The target was the bacterial mRNA interferase HigB: MRVIAKKTLQNFWEKFPNSKQQLLSWYQVFDKNNFDNSNAVKAVFGSADFIGNNKVIFNICGNHYRLIVKINYTTQIVYILFVGTHSEYDNLKNIKTL

The starting nanobody, numbered sequentially along its chain, was: QVQLQESGGGLVQAGGSLRLSCAASGTSGIIFAMGWYRQAPGKERELVAGIFLGDLIYYADSVKGRFTISRDNAKNTVYLQMNSLKPEDTAVYYCAVELDTDDGYDDDNDYWGQGTQVTVSS

Predicted complex (target, then binder):
Amino acid sequence: MRVIAKKTLQNFWEKFPNSKQQLLSWYQVFDKNNFDNSNAVKAVFGSADFIGNNKVIFNICGNHYRLIVKINYTTQIVYILFVGTHSEYDNLKNIKTL
Amino acid sequence: QVQLQESGGGLVQAGGSLRLSCAASGTSGIIFAMGWYRQAPGKERELVAGIFLGDLIYYADSVKGRFTISRDNAKNTVYLQMNSLKPEDTAVYYCAVELDTDDGYDDDNDYWGQGTQVTVSS
Repeated sequence: MRVIAKKTLQNFWEKFPNSKQQLLSWYQVFDKNNFDNSNAVKAVFGSADFIGNNKVIFNICGNHYRLIVKINYTTQIVYILFVGTHSEYDNLKNIKTL
Repeated sequence: QVQLQESGGGLVQAGGSLRLSCAASGTSGIIFAMGWYRQAPGKERELVAGIFLGDLIYYADSVKGRFTISRDNAKNTVYLQMNSLKPEDTAVYYCAVELDTDDGYDDDNDYWGQGTQVTVSS
């Protein structure tokens, strides 16, 4: 799938270097694979939280960071909506409208 | 009903320029992504350039430095300025728009134009 954008992850792990390895691993899985549906994603990321409208929450470094994406299975694009600390995630007012 | 009006295609000599336009109307949600795909005969459709998440710009490696994508938010219009055109840029160019609706349904807020032919002669 095409990840839009890797630069968003790079900017984040430059601020939070301990996130780099898991964010890069996440990126490489999506970059190198095509997923036909949410079940295929869940088979690889069993702890991911599927919140409707093809939006998915990933936990990075256990509970320290959150990654929220939207997946378009037709175009094979993954949009990075949010990457941040647990505190920053808790302060989001409406994650469904990201 | 979402409608996409594409314009600006045509025949041009190598090294020339064209500007594509795509105006979106009838949108009932937030425009999440706007972009240009192209399909050459016998090839798969490929993403050329896009504006995602309001302001993230993407270019395919084959067009970086030659093509510039921009938008007019007031008109819901996306533009593709194509400079230094090559014969390998010959394709049908499609505008695509993705809406982000918070209606609880997964999928399929992708809308496609009918395509505009770009032909670059050597």

Every structure and every effect on binding here came from prediction, so each is a plausible guess rather than a measurement.

The first step made two CDR3 replacements, D102A and Y105F, and the binder was predicted to bind about as readily as before. The starting design had no reliable pose, and the new residues only grazed the target's Asn53. The start remained the working design.

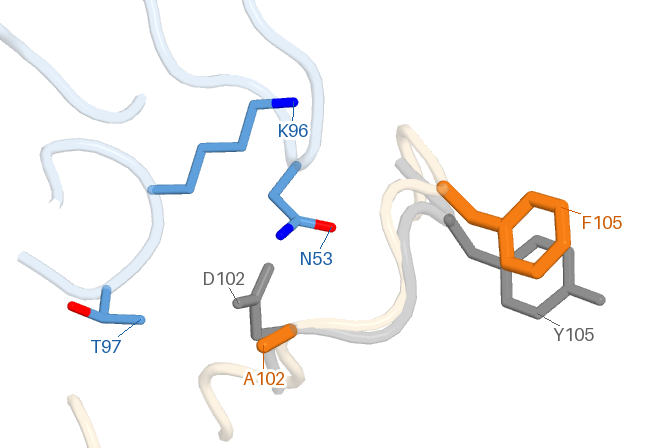
D102A and Y105F near the target's Asn53, Lys96 and Thr97, with old side chains gray, new ones orange and target residues blue. Here and below, any dashes link polar atoms that lie close in one sampled model; the text counts only contacts that most of the models share.

Next came F52V in CDR2 and E98Y in CDR3, which destabilized the modelled complex. The pair shrank an aromatic side chain and removed a charge, but neither design docked convincingly, so contacts could not explain the result.

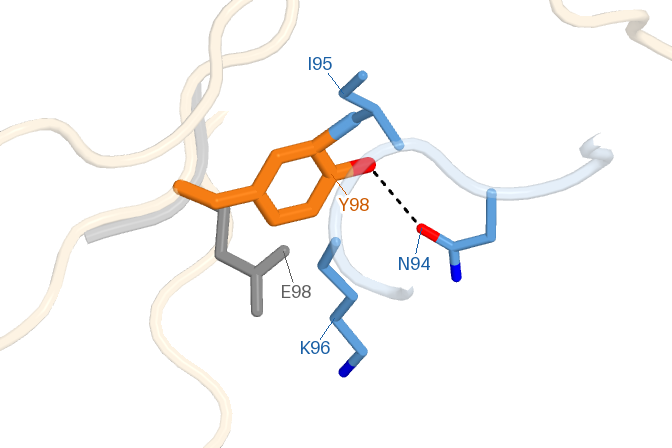
E98Y near the target's Asn94, Ile95 and Lys96, with the old binder laid onto the new pose.

Carrying Y105V and D106G, both in CDR3, the predicted complex appeared about as stable as the working design's. Trimming these side chains left the pose uncertain, and we kept neither.

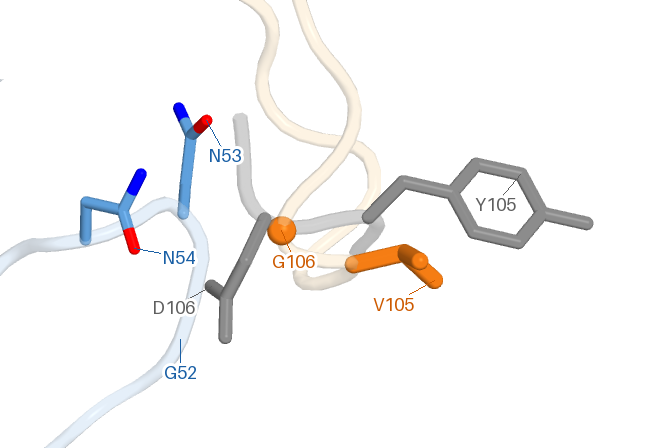
Y105V and D106G beside the target's Gly52, Asn53 and Asn54.

E98L and D110H probably left the binder holding the target less tightly, according to the prediction. Both removed acids from CDR3, though without a trustworthy pose we could not say what either acid had been doing.

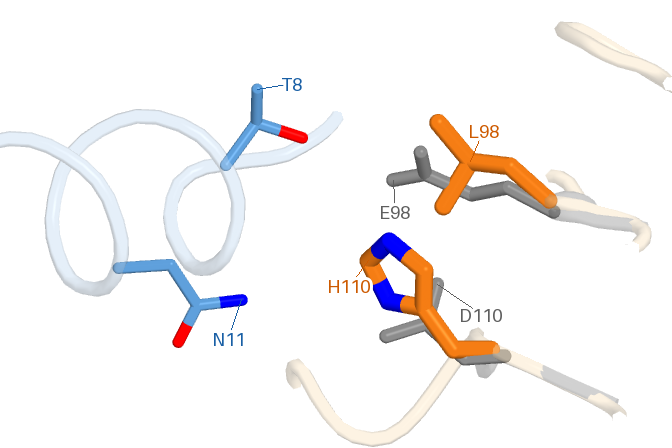
E98L and D110H with the target's Thr8 and Asn11, the old binder laid onto the new pose.

For M34D, in CDR1, the model returned essentially unaltered binding. An acid took the place of a hydrophobic residue, the binder still found no definite position, and Met34 stayed.

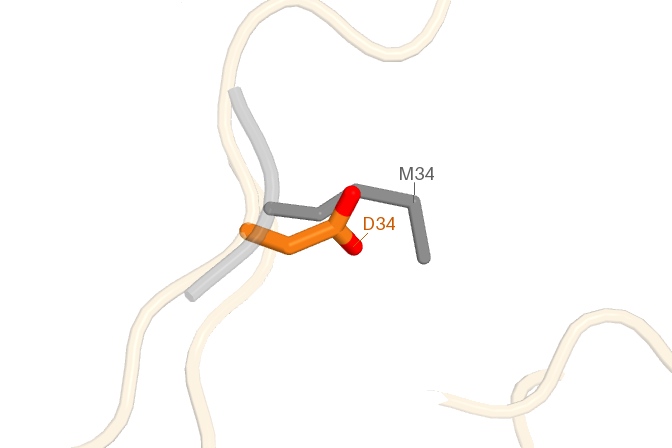
M34D, with no target residue close enough to be drawn.

A33D in CDR1, together with F52Y in CDR2, was predicted to hinder binding. Each added polarity, but there was again no dependable interface to interpret, and the two effects could not be separated.

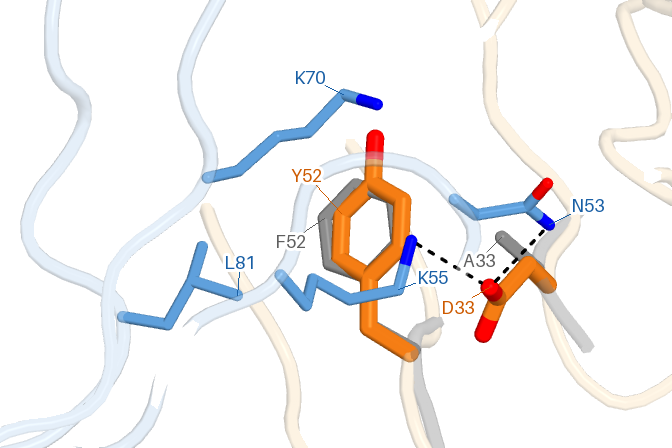
A33D and F52Y with the target's Asn53, Lys55, Lys70 and Leu81, the old binder laid onto the new pose.

With Y58R in CDR2 and D110L in CDR3, the binder was expected to bind less readily. The pose was unresolved before and after, leaving the cause open. We still had the starting sequence as our working design.

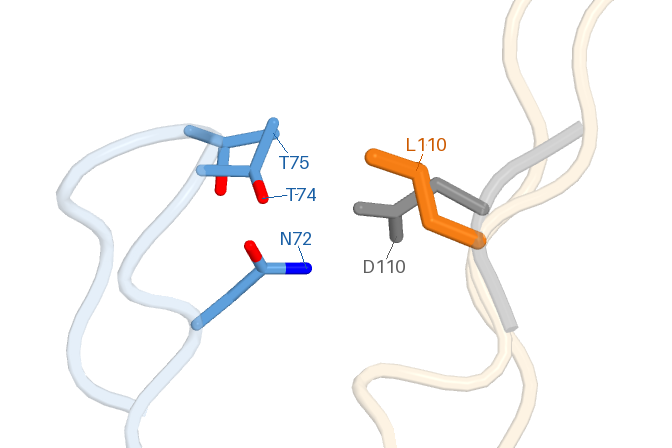
D110L near the target's Asn72, Thr74 and Thr75.

The next step, L53Y in CDR2, stabilized the predicted complex. Where Leu53 had no reliable placement, the binder's Tyr53 packed against the target's Leu81, on a strand, and Leu98, at the end of the chain. A broad aromatic ring suits such hydrophobic side chains, and it plausibly gave the binder an anchor. This became the working design, and we now had an interface to read.

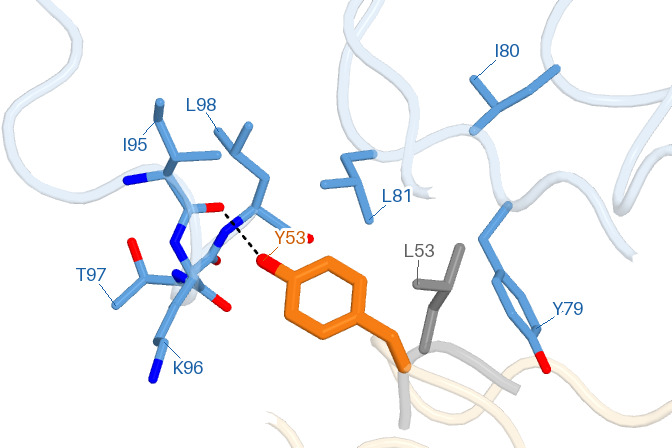
L53Y among the target's Tyr79, Ile80, Leu81 and residues Ile95 to Leu98.

Carrying D100I and D110E in CDR3, the modelled complex appeared far less stable than the working design's. The binder's Asp100 had formed a salt bridge with the target's Lys55, and its Asp110 a hydrogen bond to the target's Asn72. Isoleucine cannot pair with a lysine's charge, and glutamate carries its acid farther out than aspartate. Either change might account for the loss of a reliable pose.

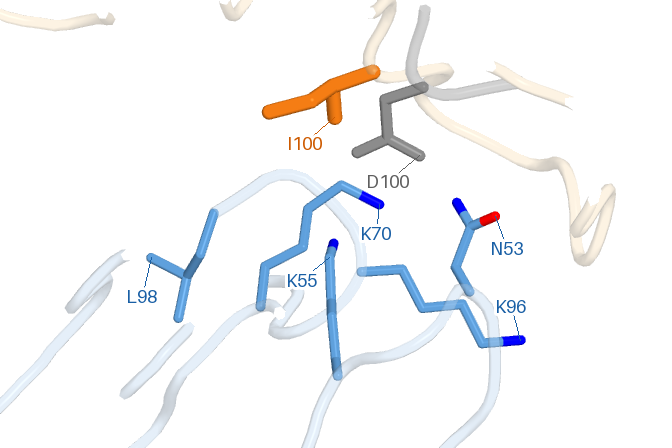
D100I near the target's Asn53, Lys55, Lys70, Lys96 and Leu98.

F32V in CDR1, with D100E in CDR3, left the binder with a much looser predicted grip. Its Phe32 had lain against the target's Lys70, Tyr79 and Leu81, a strand surface that a small valine would struggle to cover. Glutamate preserved the charge that had paired with the target's Lys55, but altered its reach. The pose became uncertain, and we could not apportion the loss.

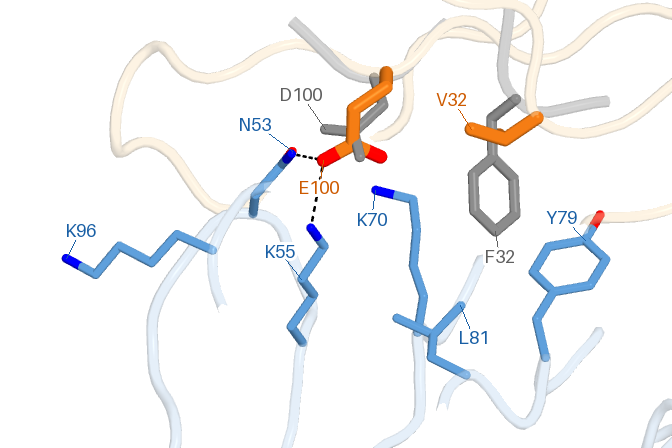
F32V and D100E with target residues including Lys55, Lys70, Tyr79 and Leu81.

For D106N in CDR3, computed binding was about unchanged. The binder's Asp106 had hydrogen-bonded to the backbone of the target's Asn53 and Asn54 while packing against Asn54. Asparagine kept those bonds and packed against the target's Gly52 instead. That suggested the loop needed a small polar partner here more than a charge. Asp106 stayed.

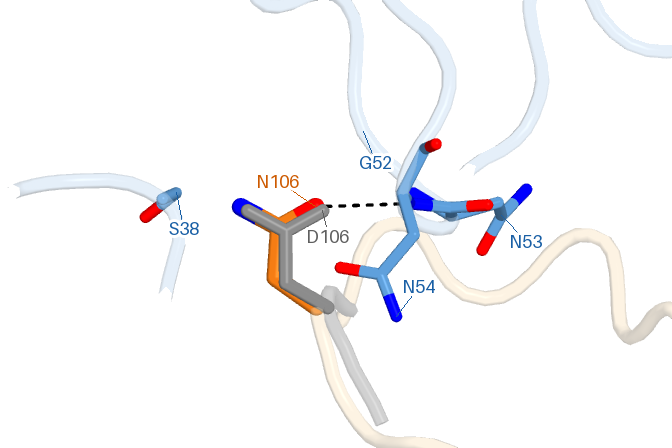
D106N beside the target's Ser38, Gly52, Asn53 and Asn54.

D110H, this time alone, hindered predicted binding. The binder's Asp110 had hydrogen-bonded to the target's Asn72, whereas the histidine variant had no dependable pose. Histidine can form hydrogen bonds too, so its bulk or geometry may have been the difficulty. We kept the aspartate.

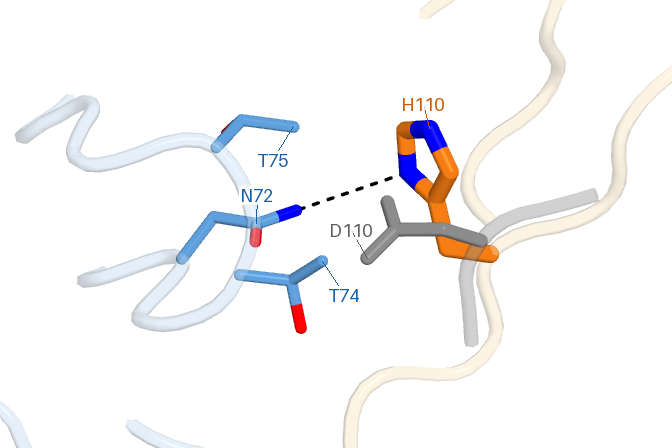
D110H near the target's Asn72, Thr74 and Thr75.

With D102T in CDR3, the binder was predicted to bind more readily. Its Asp102 had only brushed the target's Asn53 and Lys96, and threonine brushed Asn53 alone. Next door, however, the binder's Thr101 gained a hydrogen bond to Asn53. The benefit may therefore have been indirect, through the way CDR3 settled against the target's loop. Thr102 joined Tyr53 in the working design.

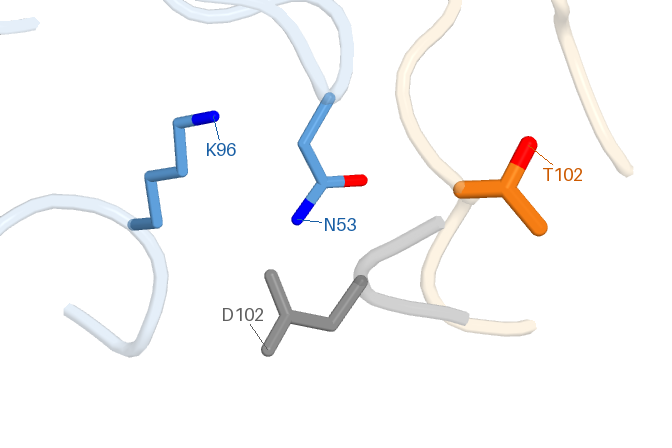
D102T near the target's Asn53 and Lys96.

Y105W, also in CDR3, destabilized the computed complex. The binder's Tyr105 had rested on the target's Phe50, Ile51 and Gly52, and tryptophan kept Phe50 and Gly52 but lost Ile51. Elsewhere, the binder's Glu98 gained a salt bridge to the target's Lys70, while its Thr101 lost the bond to Asn53. Perhaps the larger ring displaced the loop at a cost the salt bridge could not repay. Tyr105 stayed.

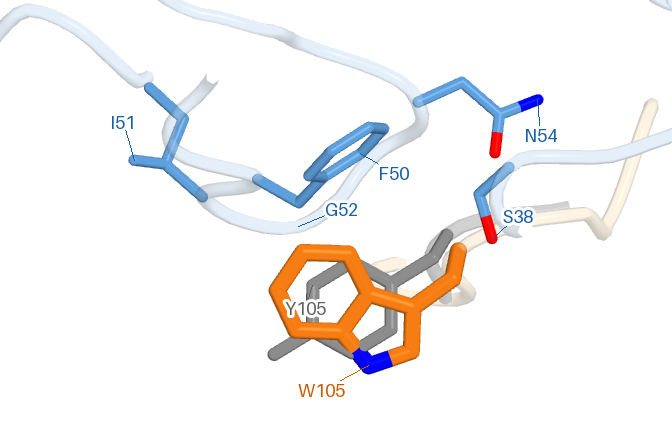
Y105W with the target's Ser38, Phe50, Ile51, Gly52 and Asn54.

Carrying F32V in CDR1 and E98F in CDR3, the complex appeared far less stable in the prediction than the working design's, and lost its clear pose. The binder's Glu98 had packed against the target's Asn72 and hydrogen-bonded to Asn72 and Tyr79, bonds a phenylalanine side chain cannot make. Valine again removed the ring covering the target's Lys70, Tyr79 and Leu81. Both pairs containing F32V had now fared much worse, which pointed to Phe32 without isolating it.

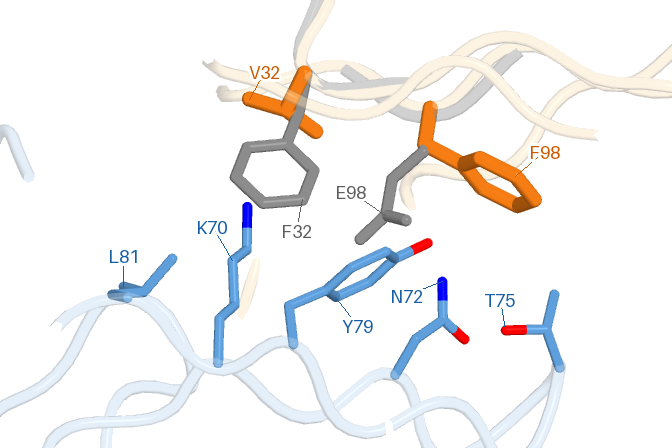
F32V and E98F with the target's Lys70, Asn72, Thr75, Tyr79 and Leu81, the variant laid onto the earlier design's pose.

G54R in CDR2 and D110N in CDR3 probably tightened binding, as modelled. The binder's Gly54 had made no steady contact, and arginine just reached the target's Leu81 and Leu98. Asn110 preserved the hydrogen bond to the target's Asn72. Asparagine is close to aspartate in size and shape, unlike the histidine, leucine and glutamate tried there, which may be why it fitted. We could not credit either replacement alone, and both entered the working design.

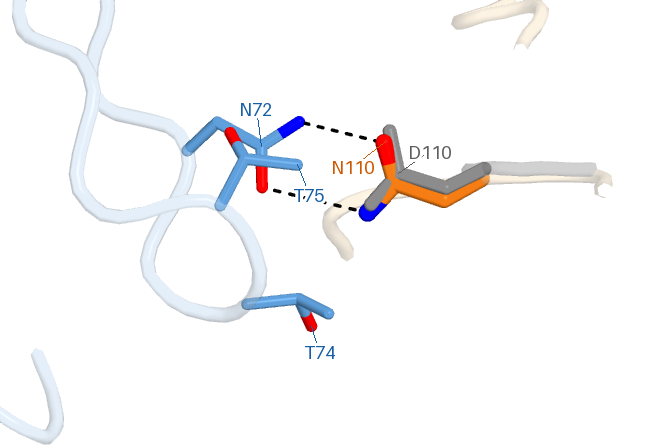
D110N near the target's Asn72, Thr74 and Thr75.

For Y105T in CDR3, the model gave much the same binding. The binder gave up its ring's packing on the target's Phe50 and Gly52, and Thr105 made a backbone-to-backbone hydrogen bond with Asn53, while the binder's Gly104 lost one. Its Asp100 lost a hydrogen bond to Asn53 and moved its salt bridge from the target's Lys70 to Lys55. It still packed against Lys70, and the binder's Glu98 gained packing on Tyr79. These exchanges seemed to cancel, suggesting that the ring was dispensable, though the working design kept it.

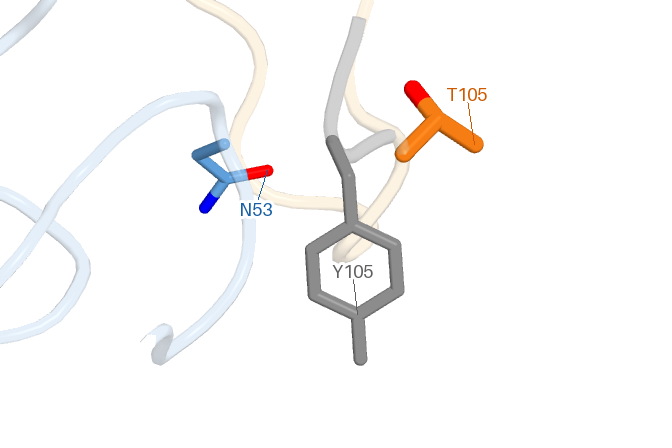
Y105T beside the target's Asn53, with the old binder laid onto the new pose.

I57T in CDR2 and D107Y in CDR3 together helped predicted binding. The binder's residue 57 made no steady contact either way, and Tyr107 kept the backbone hydrogen bond that Asp107 had made to the target's Asn54. The differences lay nearby: the binder's Thr101 gained packing on the target's Asn53, and its Asp103 and Gly104 bonded to Asn53 through their backbones. Meanwhile, its Asp100 lost a bond to Asn53, and Gly104 lost its bonds to the backbone of Asn53 and Asn54. CDR3 may have found a better seat, but the contacts did not clearly explain the gain. Both replacements were kept.

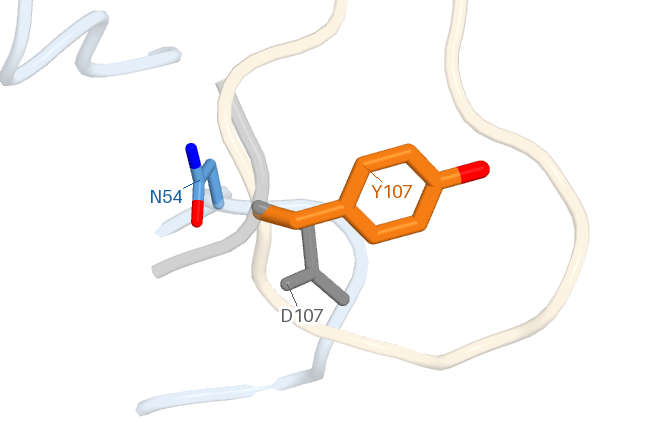
D107Y beside the target's Asn54.

That left us with the best design overall, carrying L53Y, G54R, I57T, D102T, D107Y and D110N. Its predicted binding was far better than the start's, and its interface was confidently modelled.

Its sequence was: QVQLQESGGGLVQAGGSLRLSCAASGTSGIIFAMGWYRQAPGKERELVAGIFYRDLTYYADSVKGRFTISRDNAKNTVYLQMNSLKPEDTAVYYCAVELDTTDGYDYDNNYWGQGTQVTVSS

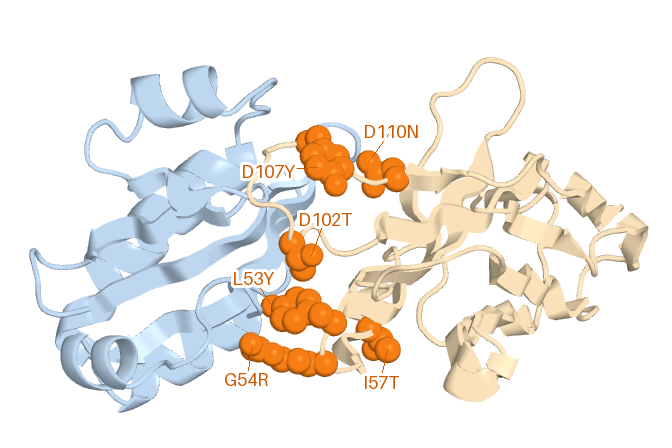
The whole final complex, with the target pale blue, the binder pale orange and the side chains that differ from the start as orange spheres.

So what did HigB want from a binder? On its strands, the predictions favored aromatic side chains. The binder's Phe32 covered the target's Lys70, Tyr79 and Leu81, and Phe52 lay on Ile4 and Tyr79. The binder's Tyr53, whose benefit was seen in isolation, ended up on Tyr79 and Leu81 and hydrogen-bonded to the backbone of Ile80, while its Arg54 bonded to the backbone of Leu81. At the edge, the binder's Tyr58 met the target's Arg2 and Ile4, and framework Leu47 packed against Arg2.

Beside that patch, the predictions favored well-placed polar groups. The binder's acidic Glu98 and Asp100 paired with the target's Lys70, and Glu98 also bonded to Asn72 and Tyr79. Short polar side chains, aspartate or asparagine, suited binder positions 106 and 110, and its Asp108 held the target's Asn54, Tyr73 and Thr74. Much of the remaining CDR3 contact ran through its backbone to the target's Asn53 and Asn54, with threonine preferred to aspartate at binder position 102.

The predictions argued against tryptophan at binder position 105 and histidine at 110. They also disfavored shrinking Phe32 or replacing Glu98 or Asp100, although those changes were only ever tried in pairs.